Q: How does a small protein grip a site where exposed strand backbone and greasy side chains lie among positively charged residues? The target is a bacterial ACT domain-containing protein, and the binder is a 73-residue minibinder.

Target: MSEQSKTLDIMRRIGAPRPERIRISGILQSPLLSSLTLLLPSGDSDPAAGVLEILGGHDINIRFINKYKDSAGNTSLCLCIDADSLDTAISTLDVHEESLGIRDFVYHPKVKVISIYPHKQRPRVAERLLTTLRMNGVDPLSTNNASSVVSCVVNSEEVEQALACLANAFELP

Starting binder: NDDIADSFEEVIEVAEDIAFNGDEDLGEKQKFAFLVPQDFSEAELQELQSRFPDLLIYTEEDGGELYLRVQVQ

A model of the two together, with the target as the first chain:
Amino acid sequence: MSEQSKTLDIMRRIGAPRPERIRISGILQSPLLSSLTLLLPSGDSDPAAGVLEILGGHDINIRFINKYKDSAGNTSLCLCIDADSLDTAISTLDVHEESLGIRDFVYHPKVKVISIYPHKQRPRVAERLLTTLRMNGVDPLSTNNASSVVSCVVNSEEVEQALACLANAFELP
Amino acid sequence: NDDIADSFEEVIEVAEDIAFNGDEDLGEKQKFAFLVPQDFSEAELQELQSRFPDLLIYTEEDGGELYLRVQVQ
């Protein structure tokens, strides 16, 4: 446990004053989903598009997507799908693992996506989201920061804690 | 952005996201309030309502600002 983490824990215990809440337009909680995180090769091809095409061909709805490149140039692709589709998704991706160049494959069966809708394009919503979750012991699997929505993927076991701490950090409608 | 077309398109994108990604089984309905331009029209409201029949959508003035209220059903 870092010195910062100890300090934050003490502040929570004694009820230290919190920063002023950021006004938002609302919070959306998804149904129960499953997450898939794929490590894909670098290069001129677009293996993420191949993954999405194959899953779409099996009628698997993508409810969340985040794609980024790591320092080695590999593509990390995080997807959330309906929990009922997980077995099909795993089987389908196993069949296409070699052709898509999938190097690593991690899944979490029970997650939810929590989405924050900013008010008036207010800055620091993504920073406040991540800071608040970490101060309260929630480590999201992935985040996506778009112009009109900031979303994060959390294990279903952590959803109640996440929503409770976010209600203290954001001014809800 | 002052362009009414840009504002309406942003509202459509948000409404689509709420309709597609909301959990309808929650005990408490999910509610939203979005700031919209003062010239947001009745025709634009009616189009949103027709596109998203599963959402409750209406406008509300509060504190001199115009809000679009959206509720997951």

A: It has to combine hydrogen bonds, nonpolar packing and compatible charges. All structures here are computed, and each change in binding is a model's judgment of the interface, not a measurement.

Q: What do F32L and F34R do in the binder's first strand?

A: Computed binding goes down sharply. Both phenylalanines lie against target Y117, with F32 also covering target G26, I27 and L28. The mutant cannot be placed reliably. Lost aromatic packing is a plausible cause, though neither substitution can be blamed alone.

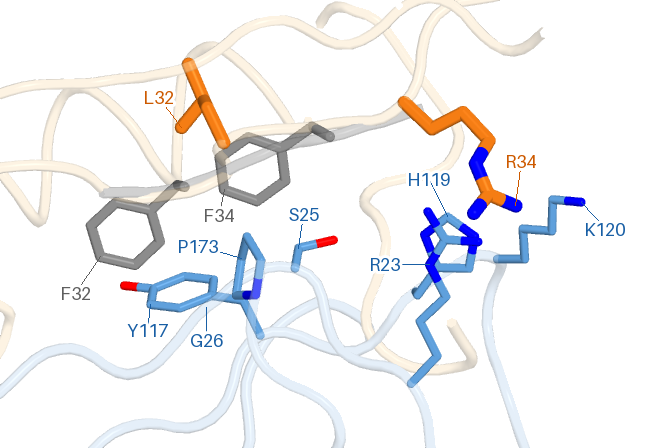
F32L and F34R overlaid on the earlier pose near target S25, G26 and Y117, with old side chains gray, new ones orange and target residues blue. Each close-up shows one of several predicted models, with close polar atoms joined by dashes; some don't hold up in repeat predictions, and the text doesn't count them.

Q: And F20Q with N21L, in the first helix?

A: Computed binding falls a long way. Binder F20 rests against target R63 and shares a backbone hydrogen bond with it, while binder N21 only grazes the target. The mutant's position is uncertain, but glutamine may be a poor replacement for a flat ring beside arginine.

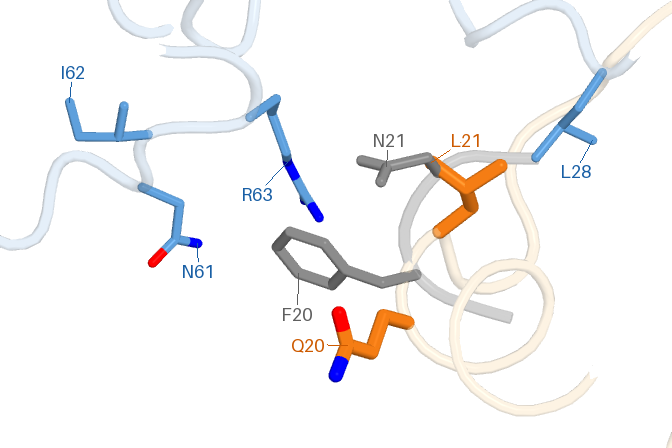
F20Q and N21L beside target L28, I62 and R63.

Q: What about I18L alone?

A: It sends computed binding far down. Binder I18, in the same helix, only brushes target L28 and Y117, and no dependable arrangement emerges with leucine. Such light contacts do not explain the loss.

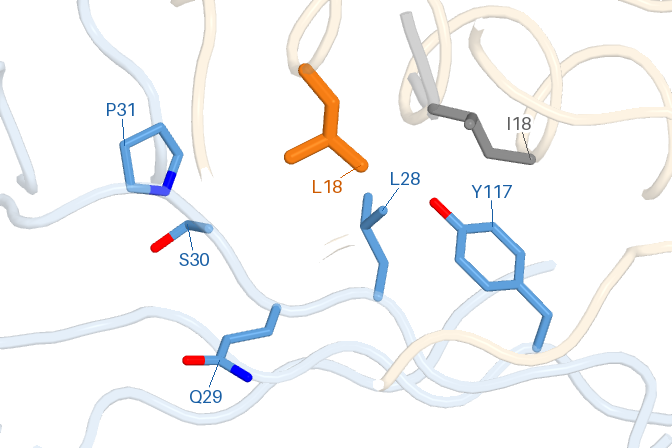
I18L overlaid on the earlier pose near target L28 and Y117.

Q: How does F20E with Q30V fare?

A: Computed binding drops steeply. The ring against target R63 goes, as does the binder glutamine that touches target L28 and hydrogen-bonds to the backbone of target Q29. No convincing complex forms in the model, even with a negative charge available for the arginine.

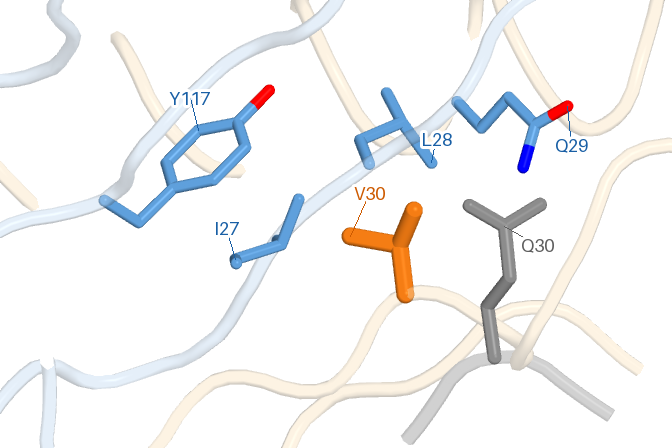
Q30V overlaid on the earlier pose near target I27, L28 and Q29.

Q: What happens with D23A and F34A?

A: There is a large fall in computed binding. Binder D23, in a loop, pairs backbones with target Q29 and makes a salt bridge to target K112, while binder F34 covers target S25 and Y117. Alanine supplies neither charge nor ring, which may be why the mutant finds no settled position.

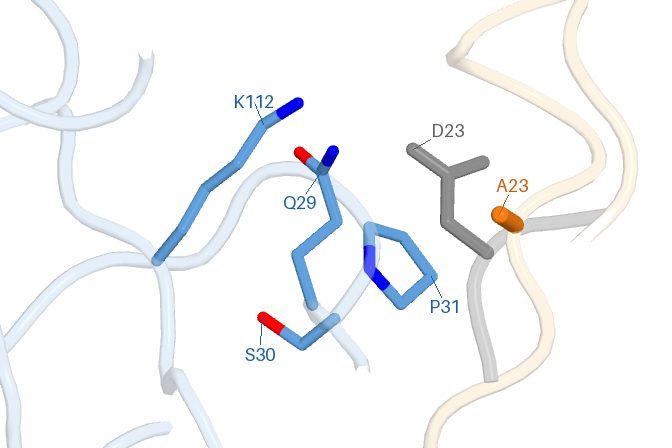
D23A beside target Q29, S30, P31 and K112.

Q: And L35I with E65S, in the first and third strands?

A: Computed binding goes down heavily. Both original residues skim target K120, and binder L35 also skims target H119. The mutant's placement is unreliable, and these faint contacts leave the result unexplained.

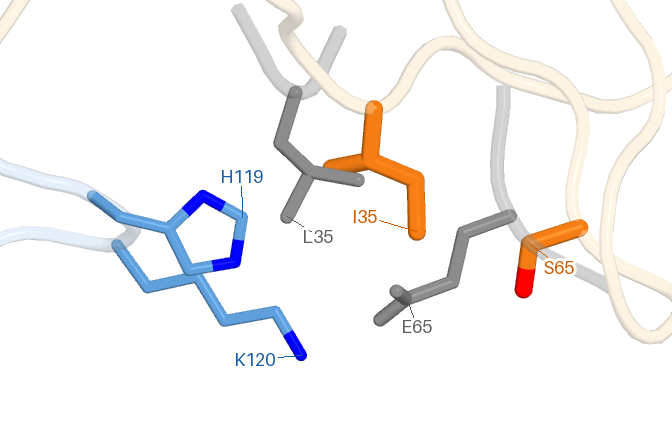
L35I and E65S overlaid on the earlier pose near target H119 and K120.

Q: What does D17H do in the first helix?

A: Computed binding goes up, and this mutant replaces the starting design as the current lead. Aspartate hydrogen-bonds to target Y117. Histidine does too, but also presses against that tyrosine and target V149, so the ring probably helps by adding packing to a polar contact.

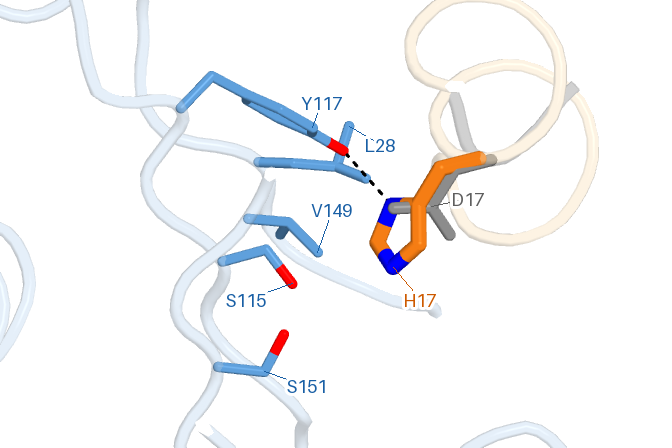
D17H among target S115, Y117, V149 and S151.

Q: With H17 in place, what about Q30M and F34M?

A: Computed binding falls sharply. Binder M30 loses the hydrogen bond to the backbone of target Q29, and binder M34 loses the packing against target Y117. Binder F32 also lets go of target I27 and L28. New contacts elsewhere apparently cannot offset a loosened strand.

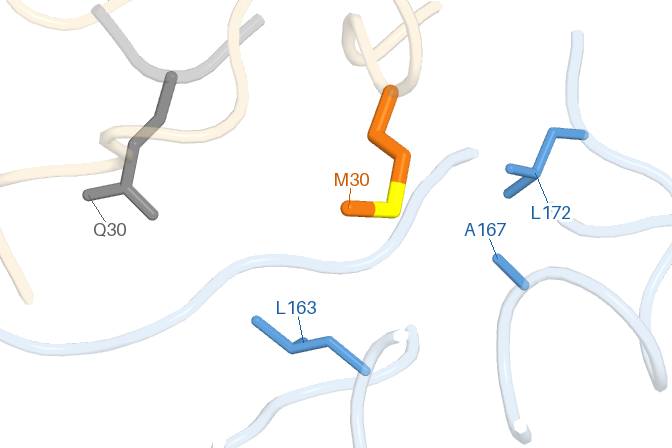
Q30M near target L163, A167 and L172, with the old binder overlaid on the new pose.

Q: And Q30Y with L35K?

A: The pair takes computed binding far down. Binder Y30 still hydrogen-bonds to target Q29, though the glutamine's bond is specifically to its backbone. Binder position 35 stays in marginal contact with target H119. These small differences hardly account for the drop.

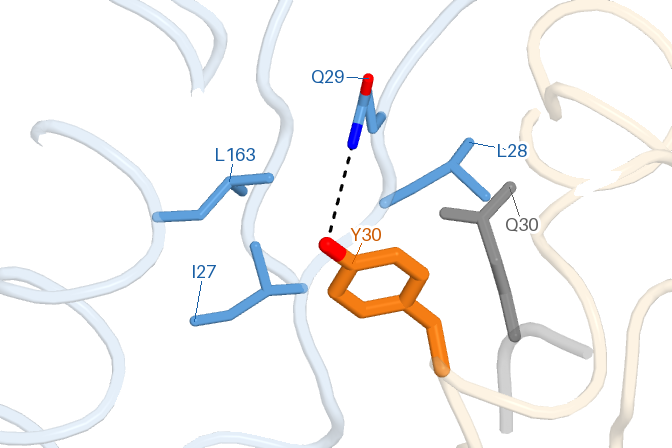
Q30Y beside target I27, L28 and Q29.

Q: What comes of A5V and E24P, both in loops?

A: Computed binding rises, and both join the current lead. Binder A5 has no consistent partner, whereas V5 meets target H119, as binder D3 now does. Position 24 makes no lasting target contact either way. Valine's extra surface may help, or proline may stiffen its loop.

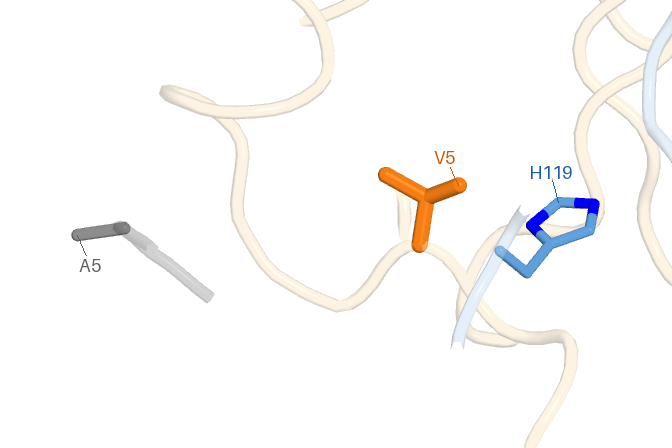
A5V beside target H119, with the old binder overlaid on the new pose.

Q: How about E13Q with F34T?

A: Computed binding goes down a great deal. Binder position 13, in the helix, keeps its hydrogen bond to target S148, but binder T34 loses target Y117 and hardly reaches target S25. The missing ring seems the likelier cause, although a charge disappears too.

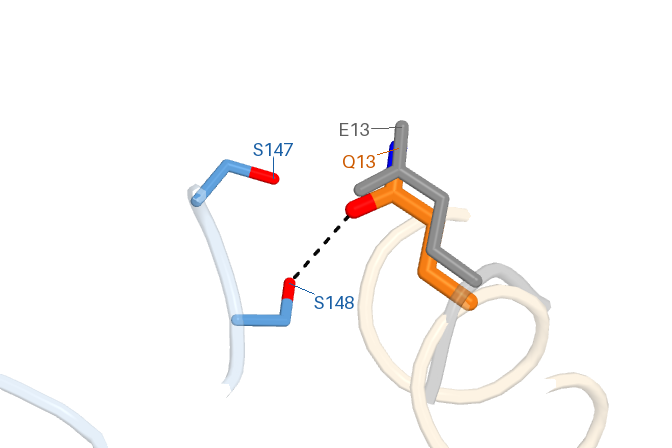
E13Q beside target S147 and S148.

Q: And V11L with N21L, in the first helix?

A: Computed binding goes up, so both are carried forward. Where asparagine only grazes, binder L21 nestles against target L28, S30 and V113. Binder I18 also settles against target L28, although the salt bridge from binder D23 is lost. Position 11 has no regular target contact. Leucine seems to suit this largely nonpolar patch, suggesting that its earlier poor showing reflects the accompanying F20Q or the different background.

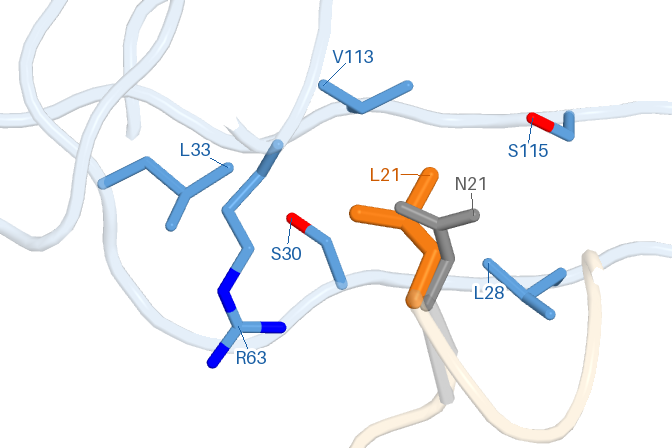
N21L among target L28, S30, R63 and V113.

Q: What do I18M and G22L do?

A: Computed binding holds about level, and the current lead stays. Methionine touches target L28 and Y117 just as isoleucine does. Binder L22, in a loop, adds packing against target L28, and binder D2 gains salt bridges to target R122 and R124, with no evident net benefit.

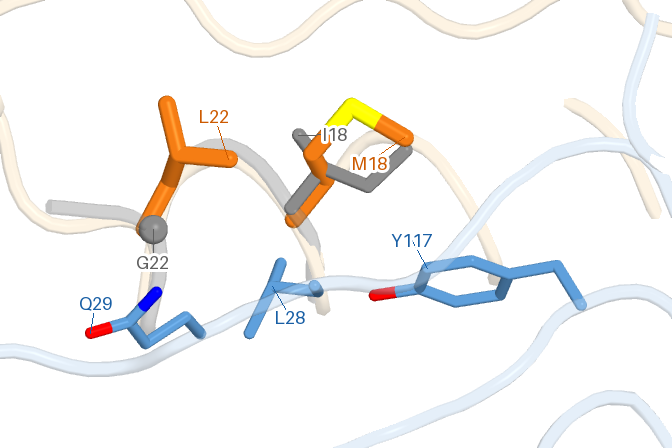
I18M and G22L near target L28, Q29 and Y117.

Q: What about D3E with L21M?

A: Computed binding is essentially unchanged, and neither is kept. Binder position 3 trades contact with target H119 for a salt bridge to target R23. Binder M21 retains target V113 but exchanges target L28 and S30 for R63. These may be roughly even trades.

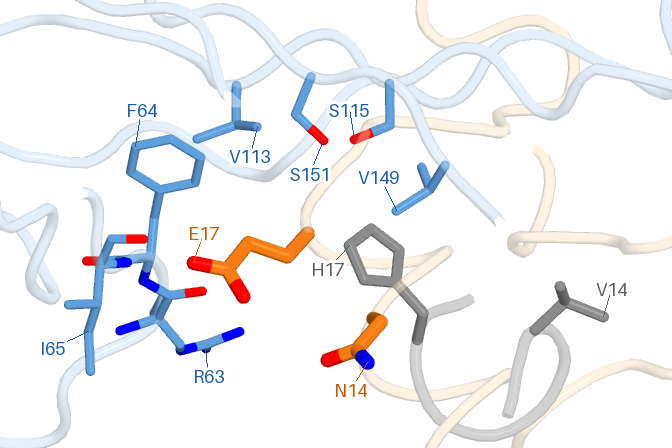
H17E and V14N overlaid on the earlier pose near target R63, S115 and V149.

Q: That pair aside, and taking the mutant that precedes it, what do V14N and H17E do to the same lead?

A: Computed binding plunges. Binder V14 and H17 both lie against target Y117, with H17 also hydrogen-bonding to it and touching target V149. The mutant has no trustworthy placement. An amide and a carboxylate are costly to strip of water and probably cover this surface poorly.

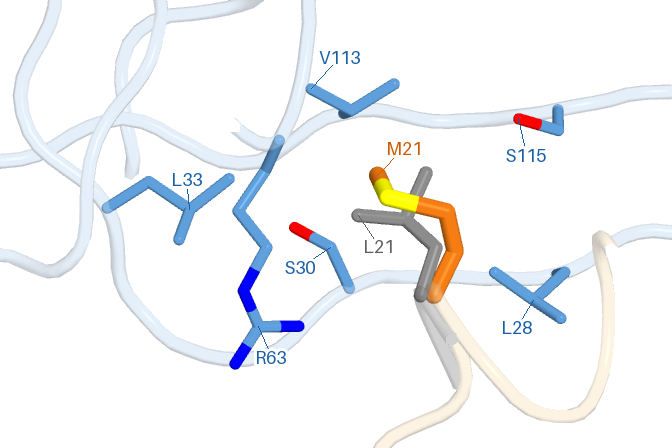
L21M among target L28, S30, R63 and V113.

Q: And V14I with L26K?

A: Computed binding climbs, making this the current lead. Binder I14 keeps valine's contact with target Y117 and also reaches target S148, while binder K26, in a loop, lies against target Q29 as leucine does. Binder D2 gains a salt bridge to target R122, and binder I4 a backbone hydrogen bond to target K120. Fuller packing may contribute, but neither substitution is isolated.

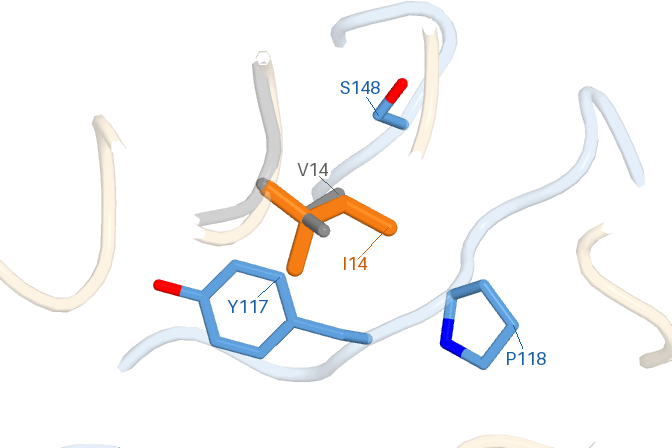
V14I beside target Y117, P118 and S148.

Q: Which design comes out best overall?

A: The one carrying A5V, V11L, V14I, D17H, N21L, E24P and L26K, whose computed binding is far above that of the start.

Its sequence: NDDIVDSFEELIEIAEHIAFLGDPDKGEKQKFAFLVPQDFSEAELQELQSRFPDLLIYTEEDGGELYLRVQVQ

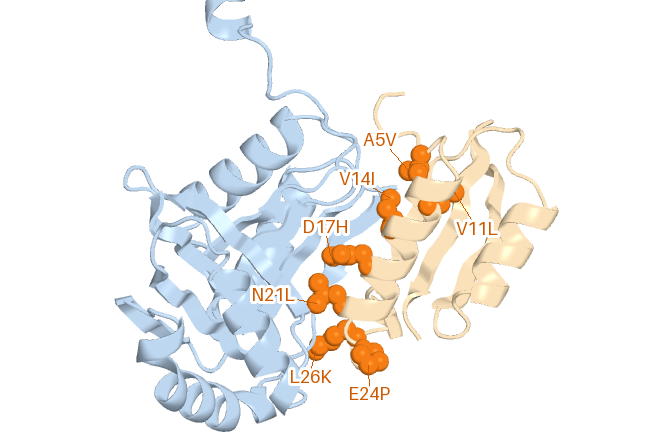
The final complex, with the target pale blue, the binder pale orange and side chains that differ from the start as orange spheres.

Q: What does this target want from a binder?

A: The predictions favor covering target Y117 and L28 with aromatic rings at binder positions 32 and 34, aliphatic side chains at 14, 18 and 21, and a histidine at 17 that both packs and hydrogen-bonds. They also favor keeping binder F20 against target R63, binder D23 and Q30 bonded to the backbone of target Q29, and binder A33 paired with the backbone of target S25. Around this core, acidic binder residues meet target R23, K112, K120 and R122, though extra salt bridges do not always raise computed binding.

The predictions argue against giving up a ring at 20, 32 or 34, replacing Q30, or pairing asparagine at 14 with glutamate at 17, although all that evidence comes from paired substitutions. Shape seems to matter as well as greasiness: at binder position 18, methionine is tolerated alongside G22L, yet leucine in the starting design sharply lowers computed binding.